# A nanobody against an Alba-like domain

How do you cover an exposed hydrophobic patch when it is bordered by positive charges? That is the problem posed by our target, a DNA/RNA-binding protein with an Alba-like domain, from Dinophyceae. The site offers aromatic rings on a helix, lysines and an arginine nearby, and a strand whose backbone can form hydrogen bonds.

Here is the target: MSTMEMKVSMKKGIGFYIRAAASFLKGVEAKEAVEASEGKEGKEAMEAKAPVDELKISGLGEAINTAVTAATRAEADGLGTITKVETAYPDMSNGRGCAQIFITLKRKA

And here is the starting nanobody: QLQLVESGGGLVQAGGSMRLSCAASRNVLFIEVGWHRQAPGKQRELVAKILDGDIDYADSVKGRFTISRDNTKNTVYLQMNSLKVEDTAVYYCAAEDFIFNEDYWGQGTQVTVSS

The predicted pose of the binder on its target:
Amino acid sequence: MSTMEMKVSMKKGIGFYIRAAASFLKGVEAKEAVEASEGKEGKEAMEAKAPVDELKISGLGEAINTAVTAATRAEADGLGTITKVETAYPDMSNGRGCAQIFITLKRKA
Amino acid sequence: QLQLVESGGGLVQAGGSMRLSCAASRNVLFIEVGWHRQAPGKQRELVAKILDGDIDYADSVKGRFTISRDNTKNTVYLQMNSLKVEDTAVYYCAAEDFIFNEDYWGQGTQVTVSS
Repeated sequence: MSTMEMKVSMKKGIGFYIRAAASFLKGVEAKEAVEASEGKEGKEAMEAKAPVDELKISGLGEAINTAVTAATRAEADGLGTITKVETAYPDMSNGRGCAQIFITLKRKA
Repeated sequence: QLQLVESGGGLVQAGGSMRLSCAASRNVLFIEVGWHRQAPGKQRELVAKILDGDIDYADSVKGRFTISRDNTKNTVYLQMNSLKVEDTAVYYCAAEDFIFNEDYWGQGTQVTVSS
């Protein structure tokens, strides 16, 4: 059984994390290299990656919205089932607490 | 944990070419990998970075350097052409992992361009 942990943040947009969650749950098929074209950079060859059995998504503060969105989109797309939602309020380095969510998805066979 | 190991550095004449490699200990999918350099007495500066096909170069190396990635080998390359003495520096591979929200650095490889 494989488990991937994804700690979302505000450094990337929601779309990045939706694609990442889908990629982990579906796996990645091998791809041939794509040469660069005008206005667009090329892509390297991609190695196939097996789907993970379980994806744990977490987010702090403003990133909670991103975590919920990525998890619910993966479930709506039939990639997995949300099996657990947990919350916490850890202390941060600035001495204040911060809301945190943990969402566990199990891959749909 | 992600470990990065640079290789390919050494001595080269001005106008020459060299390819640096950065081997990662695991898959770098959804990880931004970049090359930074530090010349003696100067601050470390970004040279090039790549994430999911999006590439960015420092102005000083555009047209001369090319970054690429081979995900089957978990390796990122920096092809350096038309090298100048000013390119002499220690070159570091760095990774920003947006999945684990962590940063990683290699130990560096020396590149020396002689006139």

Every structure and outcome I describe is a computed prediction, so real binding may differ. Numbering runs sequentially along each chain, without an antibody scheme, and mutations always belong to the binder.

At the start, binder F30 in CDR1 and L51 in CDR2 meet the target helix at F16. In CDR3, F98 lies against target K11, K12 and F16, while I99 and F100 reach the strand. Each candidate is made from, and compared with, the best design so far, which I call the parent.

## The helix and the lysine loop

Assuming the binder acquires D52->E + F98->Y, the complex is predicted to be more stable. Binder D52 has no consistent partner, whereas the longer E52 rests on target F16 and forms a salt bridge with R19. Y98 keeps the old ring's packing and its backbone hydrogen bond to target Y17, and binder L29 picks up target M46. I suspect the glutamate's reach, although the mutations arrive together. This becomes the parent.

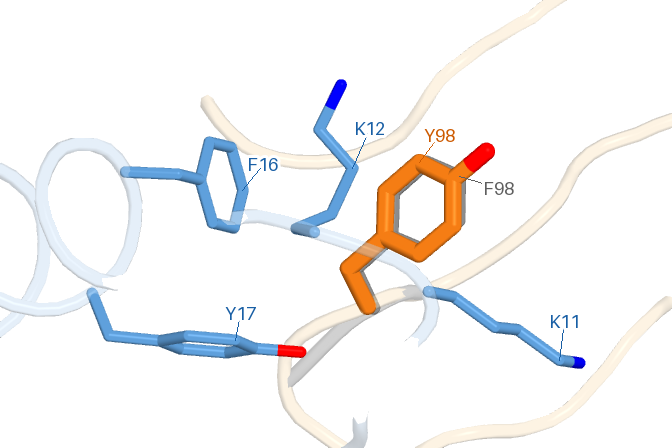
F98->Y beside target K11, K12, F16 and Y17, with the old side chain gray, the new one orange and target residues blue. Dashes in these pictures mark polar contacts in a single prediction; the discussion ignores those that don't recur across predictions.

On this prediction, E96->S would leave binding about the same. Serine gives up the salt bridge to target K11, and binder L29 loses target M46. Perhaps that ion pair earns little in competition with water. We keep the parent.

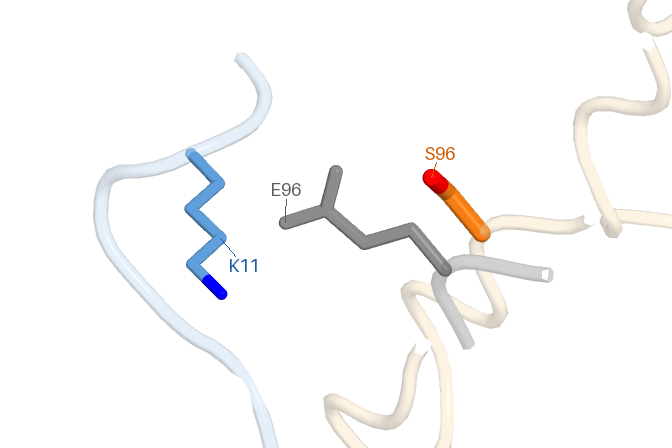
E96->S beside target K11.

## The strand and the lysine loop

Scoring F100->S suggests better predicted binding. The phenylalanine lies against target E5, while serine only grazes K7. Binder N101 gains a hydrogen bond to the backbone of target K7, though L29 loses target M46. Removing the bulky ring may let CDR3 settle along the strand. We carry S100 forward.

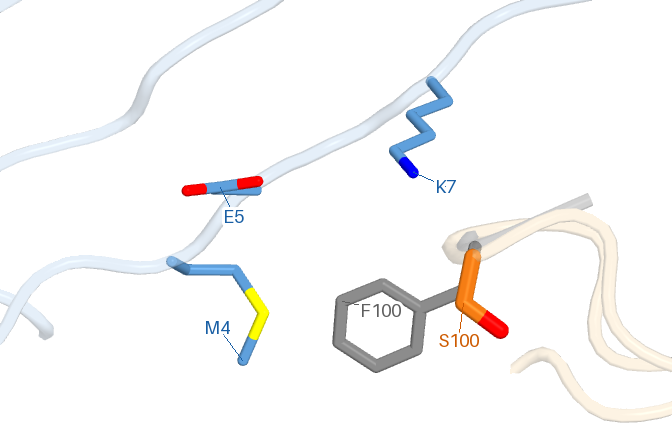
F100->S beside target M4, E5 and K7.

Here's my read on Y98->S: probably a large loss in predicted affinity. Serine retains target K12, F16 and the hydrogen bond to Y17, but loses K11, which also parts from binder E96. New contacts appear, including a salt bridge from binder E32 to target K12. Apparently they cannot replace a broad ring lying against the lysines' hydrocarbon stems.

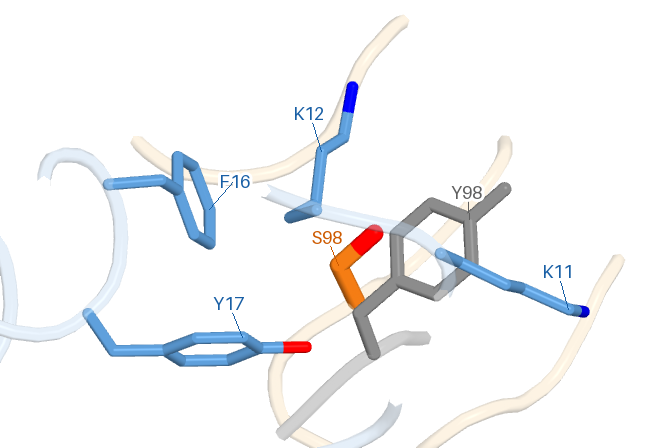
Y98->S beside target K11, K12, F16 and Y17.

## Around the helix arginine and phenylalanines

Assuming the binder takes on E52->R + I99->V, the modelled complex is far less stable. No reliable pose emerges, so I can reason only from the parent. Arginine would put a positive charge beside target R19, and valine would shorten a side chain that packs against target M6 and F24.

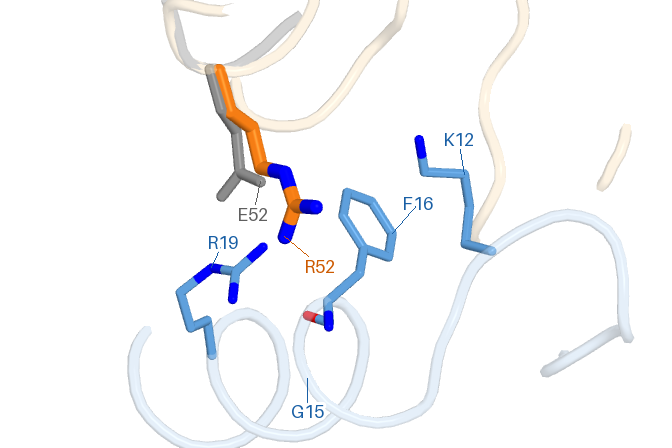
E52->R overlaid on the parent's pose, near target K12, G15, F16 and R19.

On this prediction, L29->Y + E52->Y would make binding much weaker. In the parent, L29 just brushes target S23 and V28, while E52 pairs with target R19. The tyrosines add bulk and remove that charge pairing. Either could matter, but the candidate's placement is too uncertain to say.

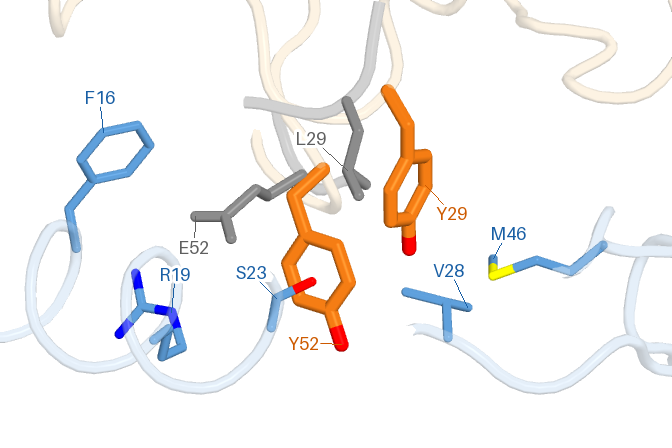
L29->Y + E52->Y overlaid on the parent's pose, near target F16, R19, S23, V28 and M46.

Scoring L51->M + Y98->D predicts much poorer binding, with no trustworthy pose. Both original residues touch target F16. An aspartate might look attractive beside target K11 and K12, but it sacrifices the ring's packing surface. The flexible methionine may contribute to the loss too.

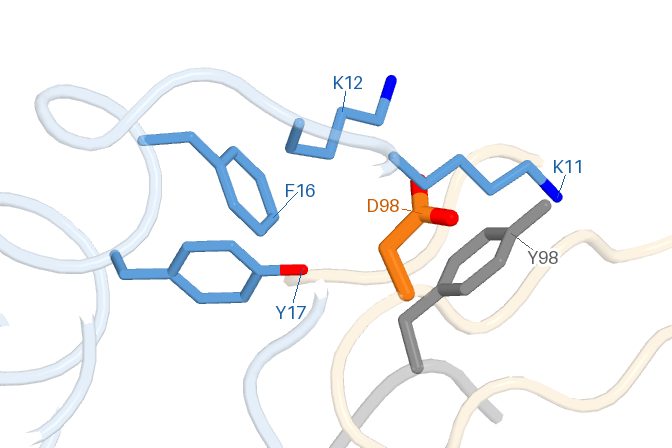
Y98->D with target K11, K12, F16 and Y17.

## Between helix and strand

My read on E52->Q + N101->I is a probable steep drop in computed affinity. Glutamine keeps glutamate's length without its charge for target R19, and isoleucine's side chain cannot hydrogen-bond to the backbone of target K7. Those are inferences from the parent, since this candidate finds no dependable placement.

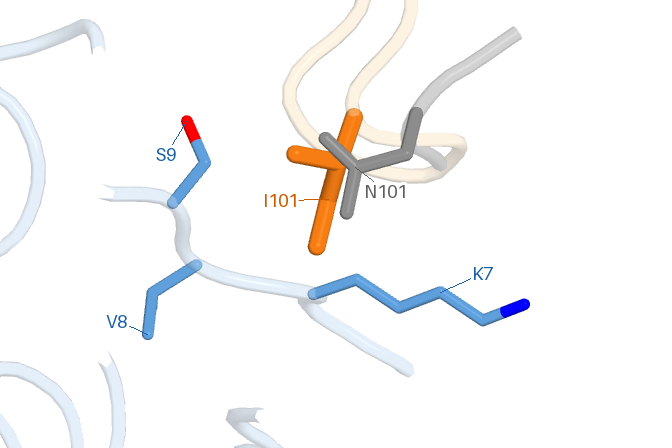
N101->I with target K7, V8 and S9.

Give the binder E52->D + I99->V, and the complex is expected to be less stable. D52 hardly reaches target R19, losing both the salt bridge and the packing on F16. V99 retains target M6, F24 and the backbone pairing with K7, and binder N71 gains target M46. The contacts point toward the shorter acid, although valine may share the cost.

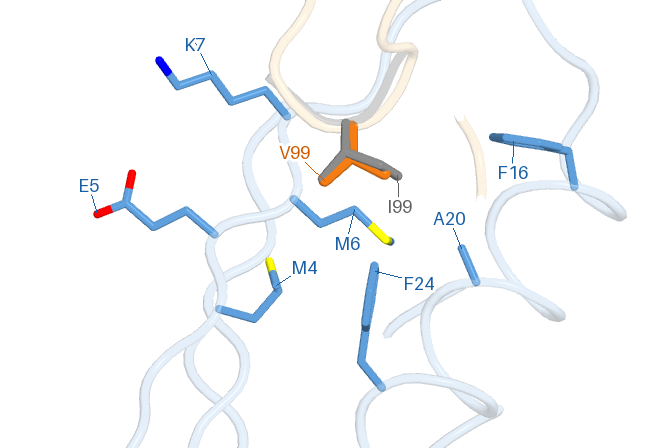
I99->V among target M6, K7, F16, A20 and F24.

On this prediction, S100->Q + N101->L would make binding stronger. Where serine only skims target K7, Q100 hydrogen-bonds to the backbone of target E5. L101 trades asparagine's hydrogen bond for packing on target K7 and S9. The strand region seems to suit this mix of polar reach and nonpolar cover, but I cannot divide the credit. Both mutations enter the parent.

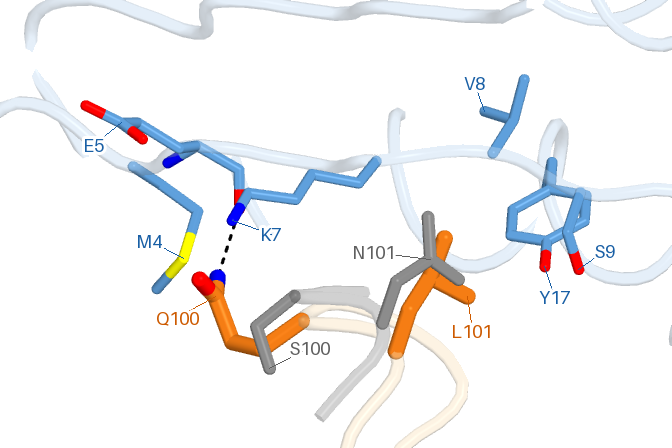
S100->Q + N101->L beside target E5, K7, V8 and S9.

Scoring Y98->E + I99->N points to far poorer predicted binding. The parent's Y98 covers target K11, K12 and F16, and its I99 now nestles among target M6, F16 and F24. The candidate has no convincing pose. Burying two strongly polar groups here would plausibly cost more in lost hydration than it returns.

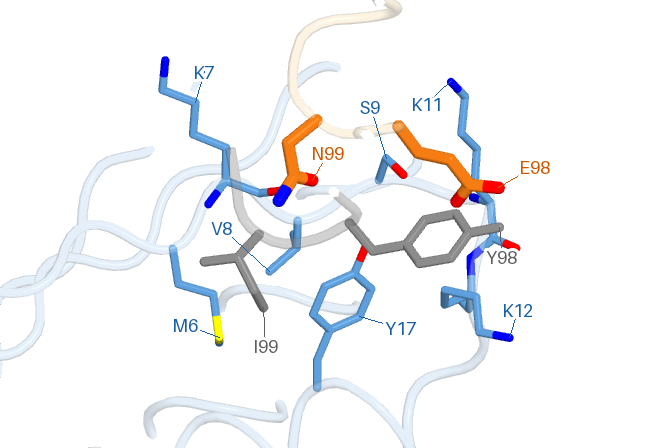
Y98->E + I99->N overlaid on the parent's pose, near target M6, K7, K11, K12 and Y17.

## The periphery and the helix face

Here's my read on I55->V: probably no real difference in predicted affinity. Neither side chain makes lasting contact with the target. A hydrogen bond from binder N71 to target E44 disappears, apparently at little cost. The parent keeps I55.

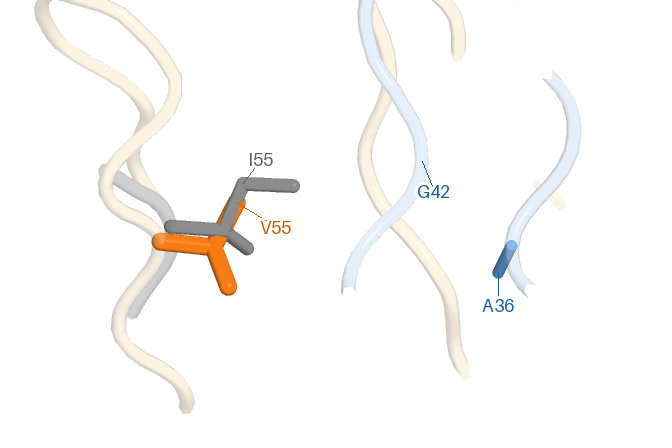
I55->V with target A36 and G42.

Assuming the binder acquires F30->Y + L51->Q, we expect a far less stable complex. F30 spreads across target F16, R19, A20, S23 and F24, and L51 leans on target K12 and F16. That packing gives way to hydrogen bonds, from Y30 to target S23 and from Q51 to target K12. Taken together, they seem a poor exchange for hydrophobic burial.

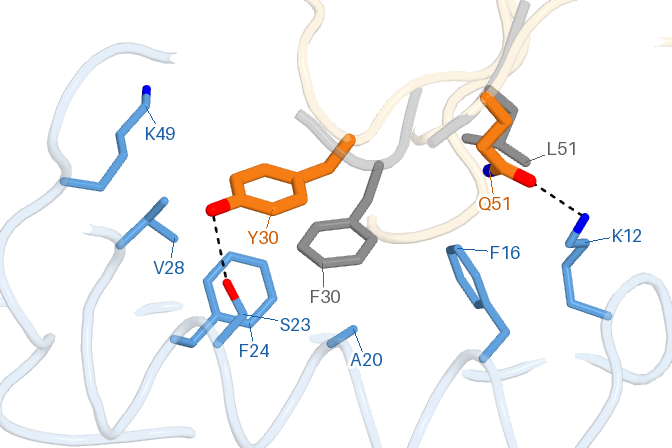
F30->Y + L51->Q near target K12, F16, A20, S23 and F24.

On this prediction, E52->D + I99->V, applied to the current parent, would make binding much weaker. D52 has no steady hold on target F16 or R19. V99 keeps target M6, F24 and the K7 backbone bond but loses F16, and binder N71 loses target E44. The penalty may be larger this time because both mutated positions now surrender contact with target F16.

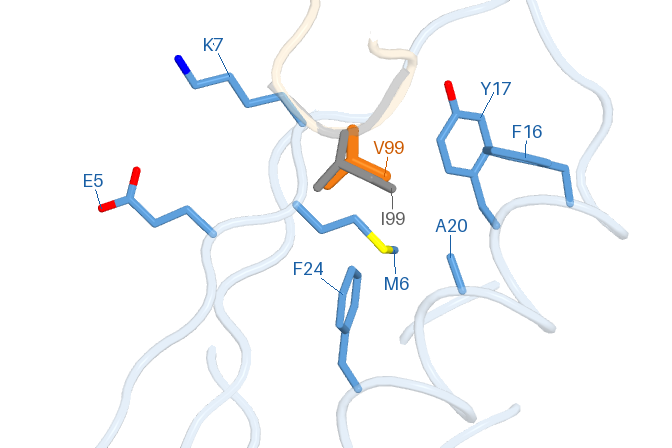
I99->V among target M6, K7, F16, Y17 and F24.

Scoring L51->H suggests much poorer binding in the model. Leucine packs against target K12 and F16, whereas the histidine candidate cannot be placed with confidence. This single mutation shows that position 51 matters in its own right. I infer that a rigid, polar ring is a poor substitute for an aliphatic side chain here.

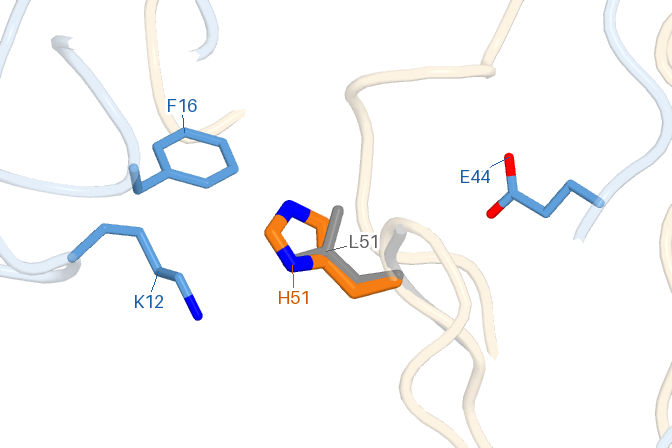
L51->H overlaid on the parent's pose, near target K12, F16 and E44.

## The strand and its surroundings

My read on L29->N + I99->Q is probably a large loss of modelled affinity. The binder adopts a different pose. Q99 abandons target M6, F16 and the K7 backbone, hydrogen-bonding instead to S23 and lying against F24, V28 and K49. Binder position 29 stays marginal, now skimming target K43 and E44. Losing the hydrophobic anchor at 99 may explain the shift.

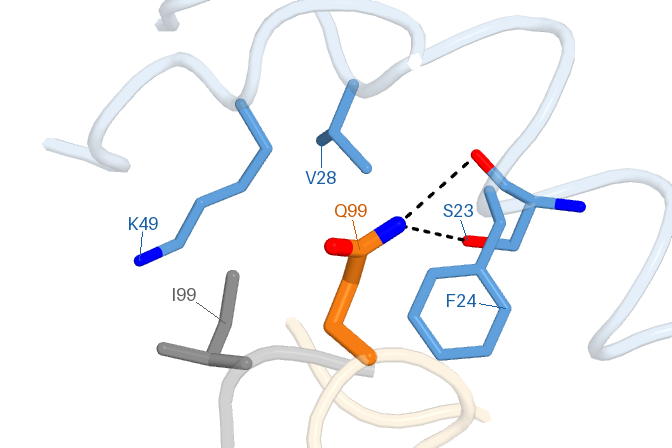
I99->Q with the parent overlaid on the new pose, near target S23, F24, V28 and K49.

With E52->R + L101->H, the complex is predicted to be far less stable. H101 preserves the packing on target K7 and S9 and adds a hydrogen bond to the K7 backbone. R52, however, replaces the salt bridge with a like charge close to target R19, and binder N71 loses target E44. Repulsion is my likeliest explanation, though histidine is not tested alone.

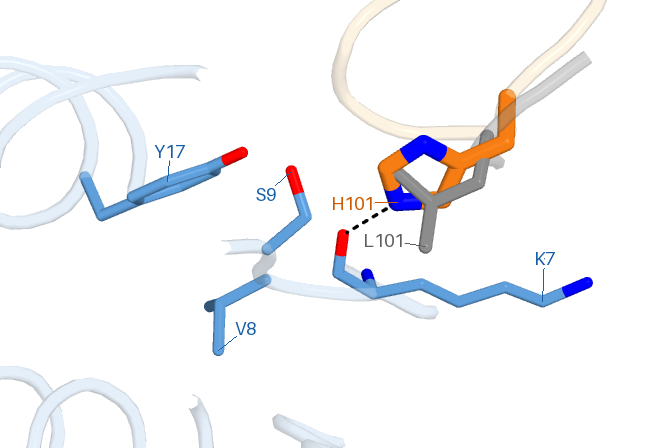
L101->H beside target K7, V8, S9 and Y17.

## The whole interface

The best design carries D52->E + F98->Y + F100->Q + N101->L. Its predicted binding is far better than that of the starting nanobody, and its interface is modelled with confidence.

Here is its sequence: QLQLVESGGGLVQAGGSMRLSCAASRNVLFIEVGWHRQAPGKQRELVAKILEGDIDYADSVKGRFTISRDNTKNTVYLQMNSLKVEDTAVYYCAAEDYIQLEDYWGQGTQVTVSS

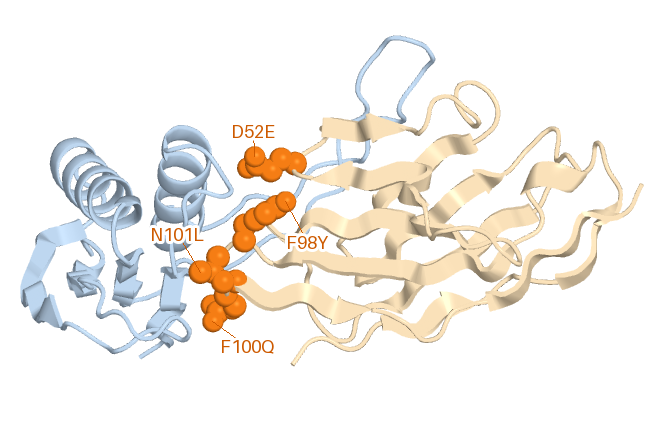
The final complex, with the target pale blue, the binder pale orange and side chains that differ from the start as orange spheres.

So what does this target want? The predictions favor hydrophobic cover around target F16: phenylalanine at binder position 30, leucine at 51, an aromatic ring at 98, and isoleucine at 99, whose backbone also pairs with target K7. They favor glutamate at binder 52, with the charge and length to reach target R19. Single mutations support positions 51 and 98, while the case for 30, 52 and 99 rests on paired mutations and contacts.

Along the strand, the predictions favor binder Q100 for a hydrogen bond to the target backbone and L101 for packing, while positions 55 and 96 tolerate the substitutions tried. They argue against a bulky ring at 100, a short, neutral or positive residue at 52, and polar replacements in the hydrophobic center, even when those bring new hydrogen bonds.